Q: The target is a TOBE domain-containing protein from Devosia nitrariae, possibly just one domain of it: AMTMADKIVVLRDGVVEQVGSPLDLYDTPRTEFVAGFIGSPRMNFLAGERARTFDAARIGVRPEHIDIVADGPWSGTVTHVERLGSDTFVYLDLDQGGRLTVRLEGKTAIAQGEVVALGPTGPVHRFDGEGLAVSKGGGGMIAGSKLSTHRV

The starting minibinder is: MDKLVEIIAEVAEEFGKEVKKRTGEDSGALILSIKDNKVRLRYFAENGKPFDFDAEELKKRLEEKLKKQ

Modelled complex:
């Protein structure tokens, strides 16, 4: 564990933005910019009321940390579904604007055109107006902010 | 381990400035893999264009910084 096989350096405008292992950058990106380079598909970023619910200017949620569930706080229309056997990627246009990509494990009956509710099931990353992570240590995850305090 | 991360950051910042001078591109990710005392480098620009770079040059810079410490 002390032996580091890989390190990633993310540069922005010629200046080092973050250095760490792939897991460090995946789990604790210091900025929205870093968060966007790590992970596939790319992390979802939301602004406006959905971000303000988390006391942030913007939030990021990875596709694998979103689930389609009837009591989810977000609603949208499925625009495309890619079925790859072990994984299914669901693409949505959200009500009130915005787009999401959701990565579901396994197969799903969800189809194009379907209106669904959905929400985060894992870490929600918070960013300020300058794109800096809003947490102690330069890149924290605030899972279960206001939206989950009464549901878990 | 913290010293290694600091040295990598210093060298990477110098390398990033050189990439900007050579290509005009100043944002991206430099991936360093260190395995069996070998360094592999991959660079991914924000616009997706690849950059040629010399892994041995970066290795030399890292070794120089380590000796200086």
């Amino acid at each position: 564990a002390m032996t580091m096989a890989d390190k990633i350096v993310v540069l922005r405008d010629g200046v080092v933005e973050q250095v760490g292992s792939p897991l460090d950058l995946y789990d604790t990106p210091r900025t929205e910019f870093v968060a966007g380079f790590i992970g596939s598909p790319r992390m979802n970023f939301l602004a406006g009321e959905r971000a303000r619910t988390f006391d942030a200017a913007r939030i990021g949620v990875r596709p694998e940390h979103i689930d389609i569930v009837a009591d989810g706080p977000w609603s949208g229309t499925v625009t495309h579904v890619e079925r790859l056997g072990s994984d299914t990627f669901v693409y949505l246009d959200l009500d009130q604007g915005g787009r999401l990509t959701v990565r579901l494990e396994g197969k799903t009956a969800i189809a194009q055109g379907e209106v669904v509710a959905l929400g985060p099931t894992g870490p929600v990353h918070r960013f300020d107006g300058e794109g800096l992570a809003v947490s102690k240590g330069g890149g924290g995850m605030i899972a279960g902010s206001k939206l989950s305090t009464h549901r878990v | 381990m913290d010293k290694l991360v600091e040295i990598i950051a210093e060298v990477a910042e110098e390398f990033g400035k050189e990439v900007k001078k050579r290509t005009g591109e100043d944002s991206g990710a430099l991936i360093l893999s260190i395995k069996d005392n070998k360094v592999r480098l991959r660079y991914f620009a924000e616009n997706g264009k690849p950059f040629d770079f010399d892994a041995e040059e970066l290795k030399k810079r890292l070794e120089e910084k380590l000796k200086k410490q």

A: Every structure and every effect on binding discussed here is computed, not measured.

Q: What does Val5Asp do in the binder's first helix?

A: Predicted affinity increases. Val5 rests against target Val19; aspartate keeps that contact and adds a salt bridge to target Lys7, which probably explains the gain. Binder Leu4 and Ile8 also come to rest on target Lys7 and Val19, respectively. This design becomes the parent, the best so far and the basis for the next step.

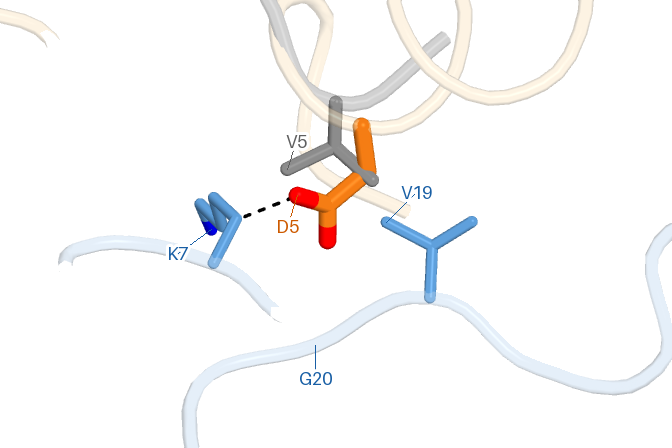
Val5Asp, with the old side chain gray, the new one orange, and target Lys7, Val19 and Gly20 blue. Dashes in these pictures mark polar contacts in a single prediction; only those that persist from model to model count as bonds in the text.

Q: What about Phe44Trp, in the second strand?

A: Predicted affinity stays about the same. Either ring only grazes target Phe37, so the larger one seems to find no extra surface to cover. Binder Glu13 loses its contact with target Val15. The parent keeps Phe44.

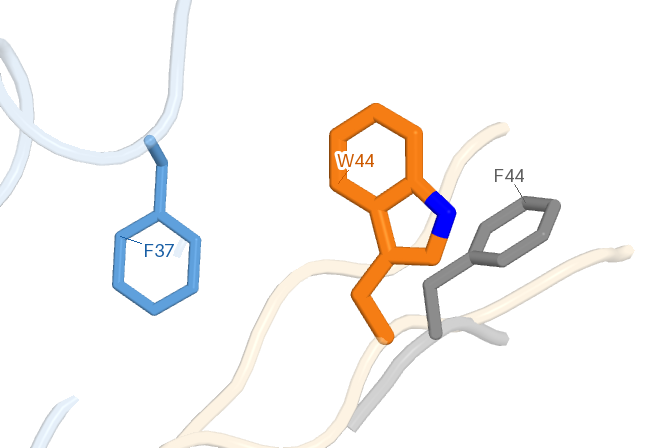
Phe44Trp beside target Phe37.

Q: And Leu30Pro, in the first strand?

A: There is little change in predicted affinity. Leu30 lies against target Val9 and shares a backbone hydrogen bond with it. Proline has no backbone NH to donate, and in a shifted pose it makes both kinds of contact with target Leu11 instead. Binder Asp26 lets go of target Asp13 while binder Lys20 forms a salt bridge to it, so gains and losses may cancel. Leu30 stays.

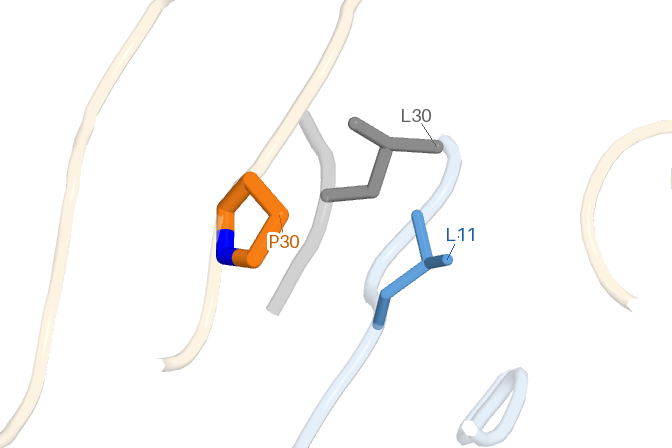
Leu30Pro near target Leu11, with the old binder overlaid on the new pose.

Q: How does Ala12Val + Ala29Met fare?

A: Predicted affinity increases greatly. In the helix, Ala12 touches only target Val9, whereas valine also reaches Leu11 and Val16. In the first strand, Ala29 touches target Phe37, and methionine adds target Ile8. Both larger side chains plausibly fill hydrophobic space that alanine leaves open, though their contributions cannot be separated. Both join Asp5 in the parent.

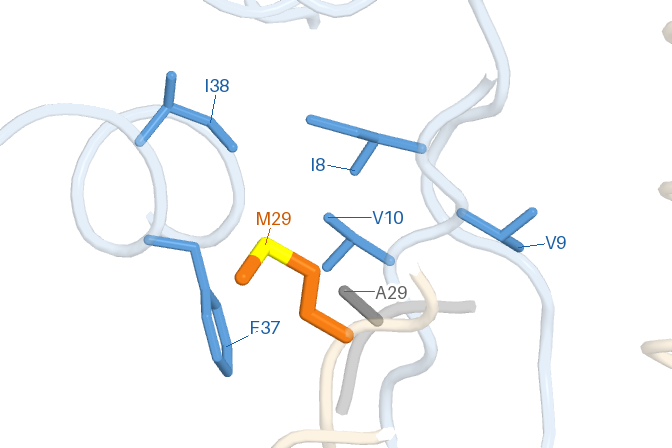
Ala29Met among target Ile8, Val9, Val10, Phe37 and Ile38.

Q: What follows from Asp5Trp + Lys20Ile, both in the first helix?

A: A large decrease in predicted affinity. Tryptophan gives up the salt bridge to target Lys7 and the contact with Val19, finding no stable partner. Lys20 hydrogen-bonds to the backbone of target Asp13, while isoleucine merely brushes target Gly14. Either lost polar interaction could matter, and the pair is dropped.

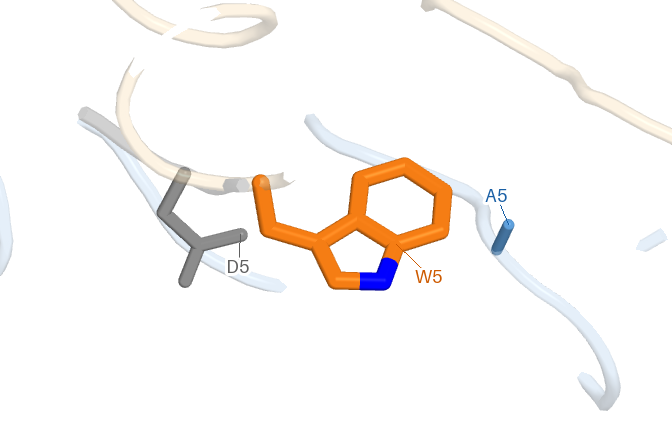
Asp5Trp with target Ala5, the old binder overlaid on the new pose.

Q: What happens with Glu13Gln + Leu32Ile?

A: Predicted affinity holds level. In the helix, Glu13 touches target Val15 and hydrogen-bonds to the backbone of Val16. Glutamine keeps that bond, adds one to target Gly14 and leans on Val16. In the strand, isoleucine retains Leu32's backbone bond to target Lys7 but not its packing there. Neither replacement is kept.

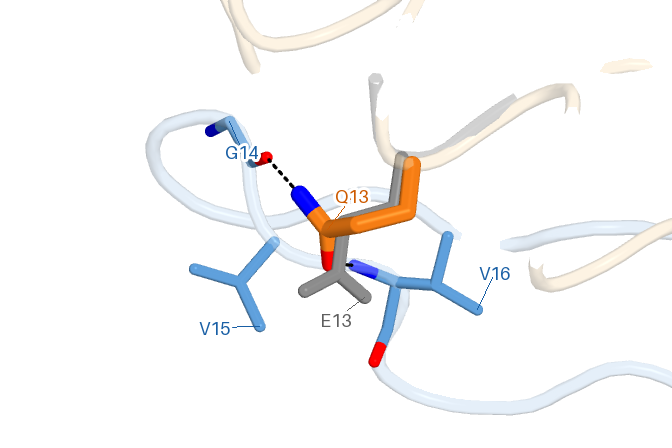
Glu13Gln alongside target Gly14, Val15 and Val16.

Q: And Glu13Gln alone?

A: Again, predicted affinity hardly moves. Glutamine bonds to the backbones of target Gly14 and Val16 and touches Val15 and Val16. The extra contacts bring no evident benefit, and glutamate's charge appears dispensable. The parent stands.

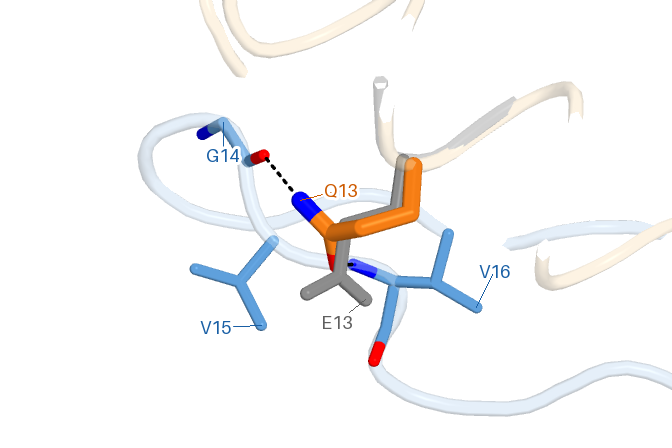
Glu13Gln as a single replacement, with target Gly14, Val15 and Val16.

Q: What does Ala9His + Leu30Val do?

A: It leaves predicted affinity about where it is. Histidine settles on target Val16, which Ala9 only skims from the helix. Valine preserves Leu30's backbone bond to target Val9 but loses the side-chain packing. The two could offset each other or both matter little, and neither carries forward.

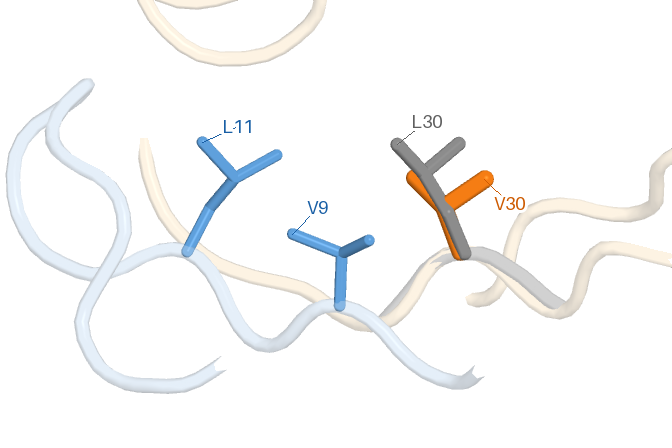
Leu30Val facing target Val9 and Leu11.

Q: How about Gly28Ala, in the first strand?

A: Predicted affinity decreases. Both residues form a backbone hydrogen bond with target Leu11, but with alanine, binder Ser27 and Glu13 lose their bonds to the backbones of target Asp13 and Val16. Glycine's small size or conformational freedom may help its surroundings fit. Gly28 remains.

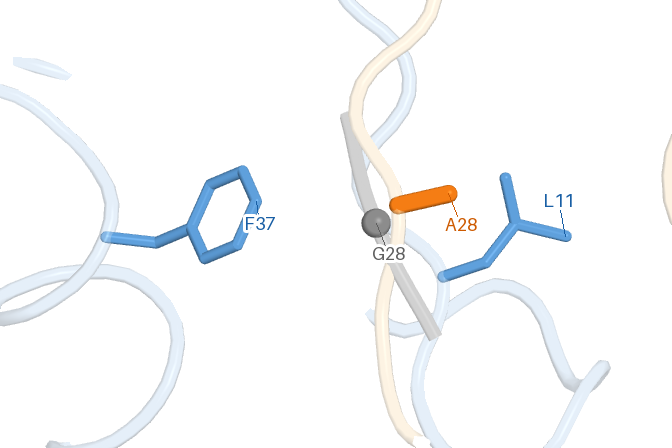
Gly28Ala with target Leu11 and Phe37.

Q: What comes of Lys17Gln + Ser27Lys?

A: This step decreases predicted affinity and is discarded. In the helix, glutamine rests on target Gly14, which Lys17 scarcely reaches. In the loop, lysine trades Ser27's hydrogen bond to the target Asp13 backbone for contacts with target Arg12 and Phe33. Binder Asp26 also loses its backbone bond to target Gly14. The loop's hydrogen bonds may be worth more than the new packing, although neither replacement is tested alone.

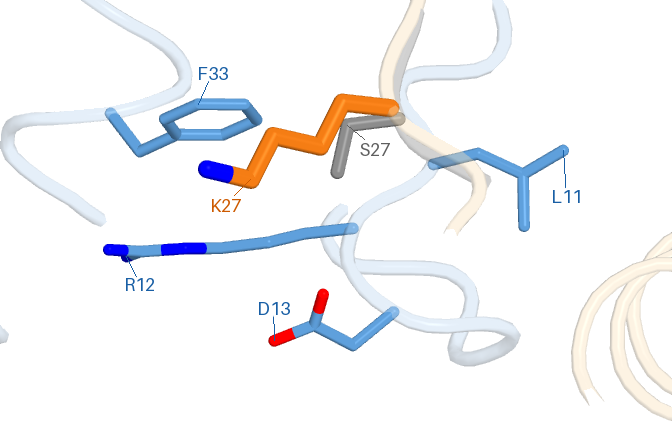
Ser27Lys near target Leu11, Arg12, Asp13 and Phe33.

Q: And Gly16Gln + Gly28Ile?

A: Predicted affinity decreases, so both glycines stay. Gly16, in the helix, makes only faint contact with target Gly14, and Gly28 bonds to the target Leu11 backbone. That bond survives, and both new side chains press on Leu11. However, binder Val12 leaves target Val9, and binder Asp26 loses its bond to target Gly14. Added bulk may be displacing useful contacts.

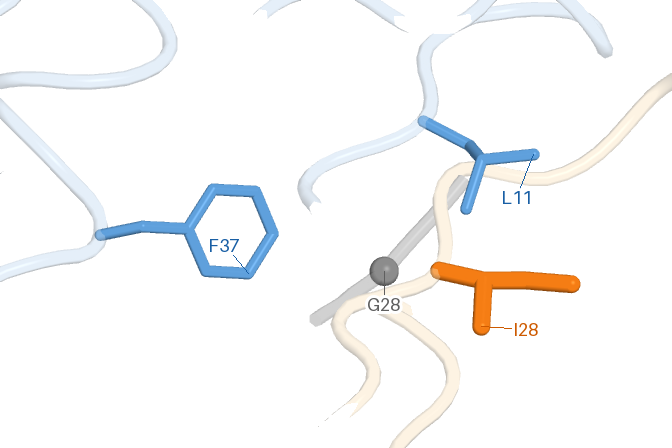
Gly28Ile with target Leu11 and Phe37.

Q: What is the effect of Glu13Arg + Lys35Glu?

A: Predicted affinity is essentially unchanged. Arginine loses Glu13's hold on target Val15 and Val16, just grazing the latter. In the first strand, Lys35 lies on target Met4, while glutamate hardly reaches target Thr3. Tolerance of both charge reversals suggests that these side chains contribute little. The parent is retained.

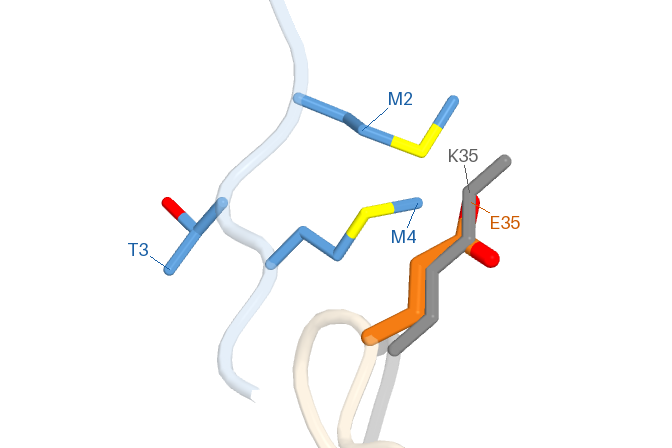
Lys35Glu beside target Met2, Thr3 and Met4.

Q: What does Leu30Val do by itself?

A: It makes no appreciable difference to predicted affinity and is not adopted. The backbone bond to target Val9 persists without leucine's packing, so that packing appears inessential.

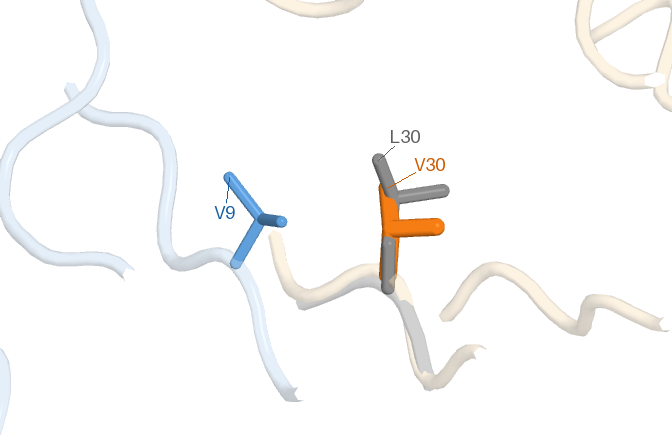
Leu30Val opposite target Val9.

Q: How does Asp5Ala + Ser27Ile turn out?

A: Predicted affinity decreases sharply. Alanine still touches target Val19 but cannot form the salt bridge with Lys7. Isoleucine meets target Leu11 but lacks serine's hydroxyl for bonding to the target Asp13 backbone. Both swap a polar interaction for a purely hydrophobic one, and either could be responsible. The parent keeps Asp5 and Ser27.

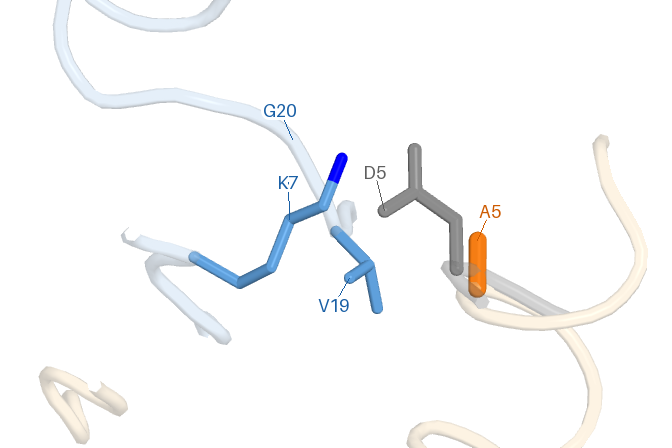
Asp5Ala with target Lys7, Val19 and Gly20.

Q: What about Leu30Tyr + Ser33Met, both in the first strand?

A: The result is a large decrease in predicted affinity. Tyrosine keeps the backbone bond to target Val9 while its packing moves to Leu11. Methionine loses Ser33's hydrogen bond to target Asp6 and only skims Ala5 and Asp6. That lost bond is a plausible cause, but tyrosine may contribute too. Neither is retained.

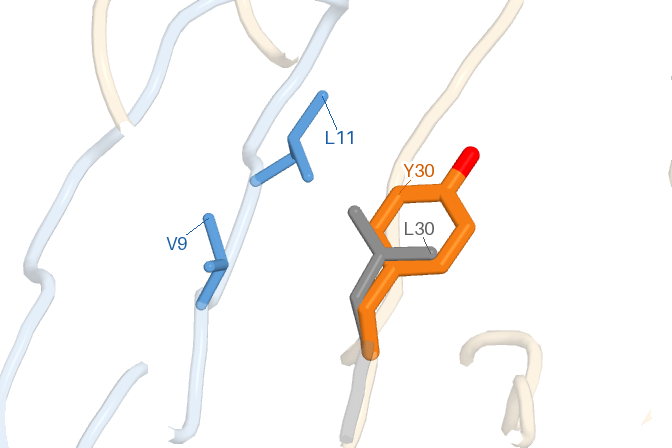
Leu30Tyr next to target Val9 and Leu11.

Q: And Ala9Met + Leu32His?

A: Predicted affinity decreases steeply, and the pair is set aside. Methionine firms up Ala9's faint contact with target Val19. Histidine keeps Leu32's interactions with target Lys7, adds a bond to its backbone and reaches target Val9. These contacts do not explain the loss. Placing a polar ring against hydrophobic surface may be costly, and binder Glu13 also loses its bond to target Val16.

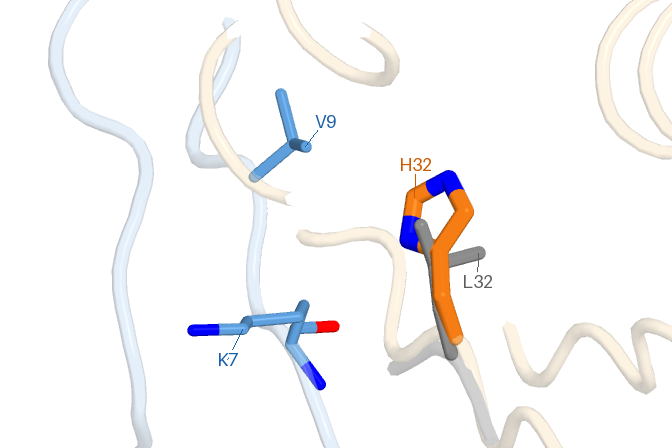
Leu32His against target Lys7 and Val9.

Q: What does Met1Leu do at the binder's amino terminus?

A: Predicted affinity is much the same. Both hydrophobic side chains lie on target Val19 and seem interchangeable. Met1 stays.

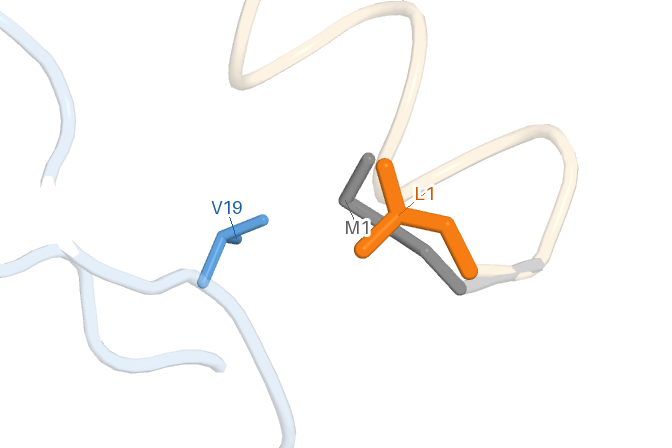
Met1Leu beside target Val19.

Q: How does Leu30Phe + Asp36Asn fare?

A: Predicted affinity increases, and both replacements enter the parent. Phenylalanine keeps the backbone bond to target Val9 and shifts its packing to Leu11. In the loop, asparagine loses Asp36's backbone bond to target Thr3 and has no lasting contact. Elsewhere, binder Ala9 and Glu13 settle on target Val16 and binder Met29 on target Val10, though binder Asp2 loses a salt bridge to target Lys7. Better overall packing may explain the gain. Reaching Leu11 seems insufficient alone, since proline and tyrosine at position 30 do so too.

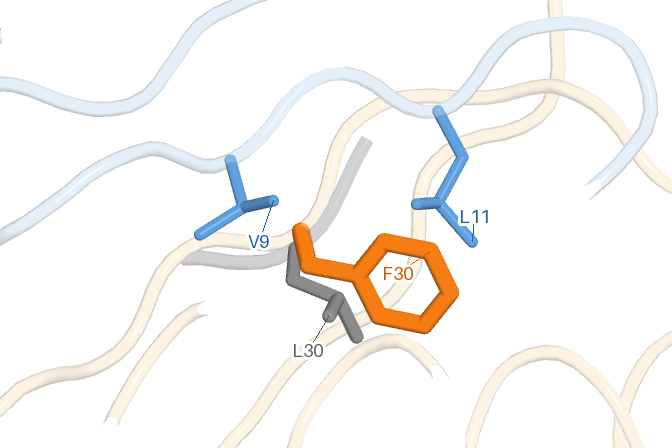
Leu30Phe next to target Val9 and Leu11.

Q: Which design is best overall?

A: The one carrying Val5Asp + Ala12Val + Ala29Met + Leu30Phe + Asp36Asn, with a confidently modelled interface and predicted affinity far above the start: MDKLDEIIAEVVEEFGKEVKKRTGEDSGMFILSIKNNKVRLRYFAENGKPFDFDAEELKKRLEEKLKKQ

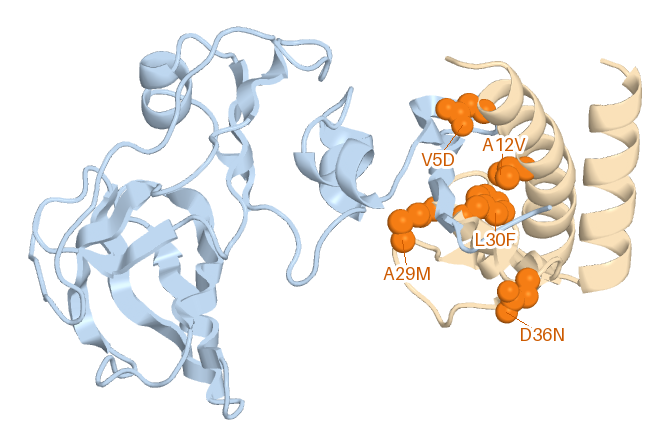
The whole final complex, with the target pale blue, the binder pale orange and side chains that differ from the start as orange spheres.

Q: What does this target want from a binder?

A: The predictions favor a strand whose positions 28, 30, 32 and 34 pair with the backbones of target Leu11, Val9, Lys7 and Ala5. Around it they favor hydrophobic side chains: binder Val12 on target Val9 and Leu11, binder Met29 on target Ile8, Val10 and Phe37, and binder Phe30 on target Leu11. The evidence for these comes from paired replacements, Phe30 arriving with Asn36. The clearest single preference is for aspartate at binder position 5, opposite target Lys7.

They also favor keeping binder Gly28 and, less certainly, Leu32 and the small hydrogen-bonding Ser27 and Ser33. Binder positions 1, 13, 35 and 44 tolerate the replacements tried. The predictions argue against adding a side chain at 28 and, judging from paired steps, against histidine at 32 or giving up the polar interactions at 5, 27 and 33.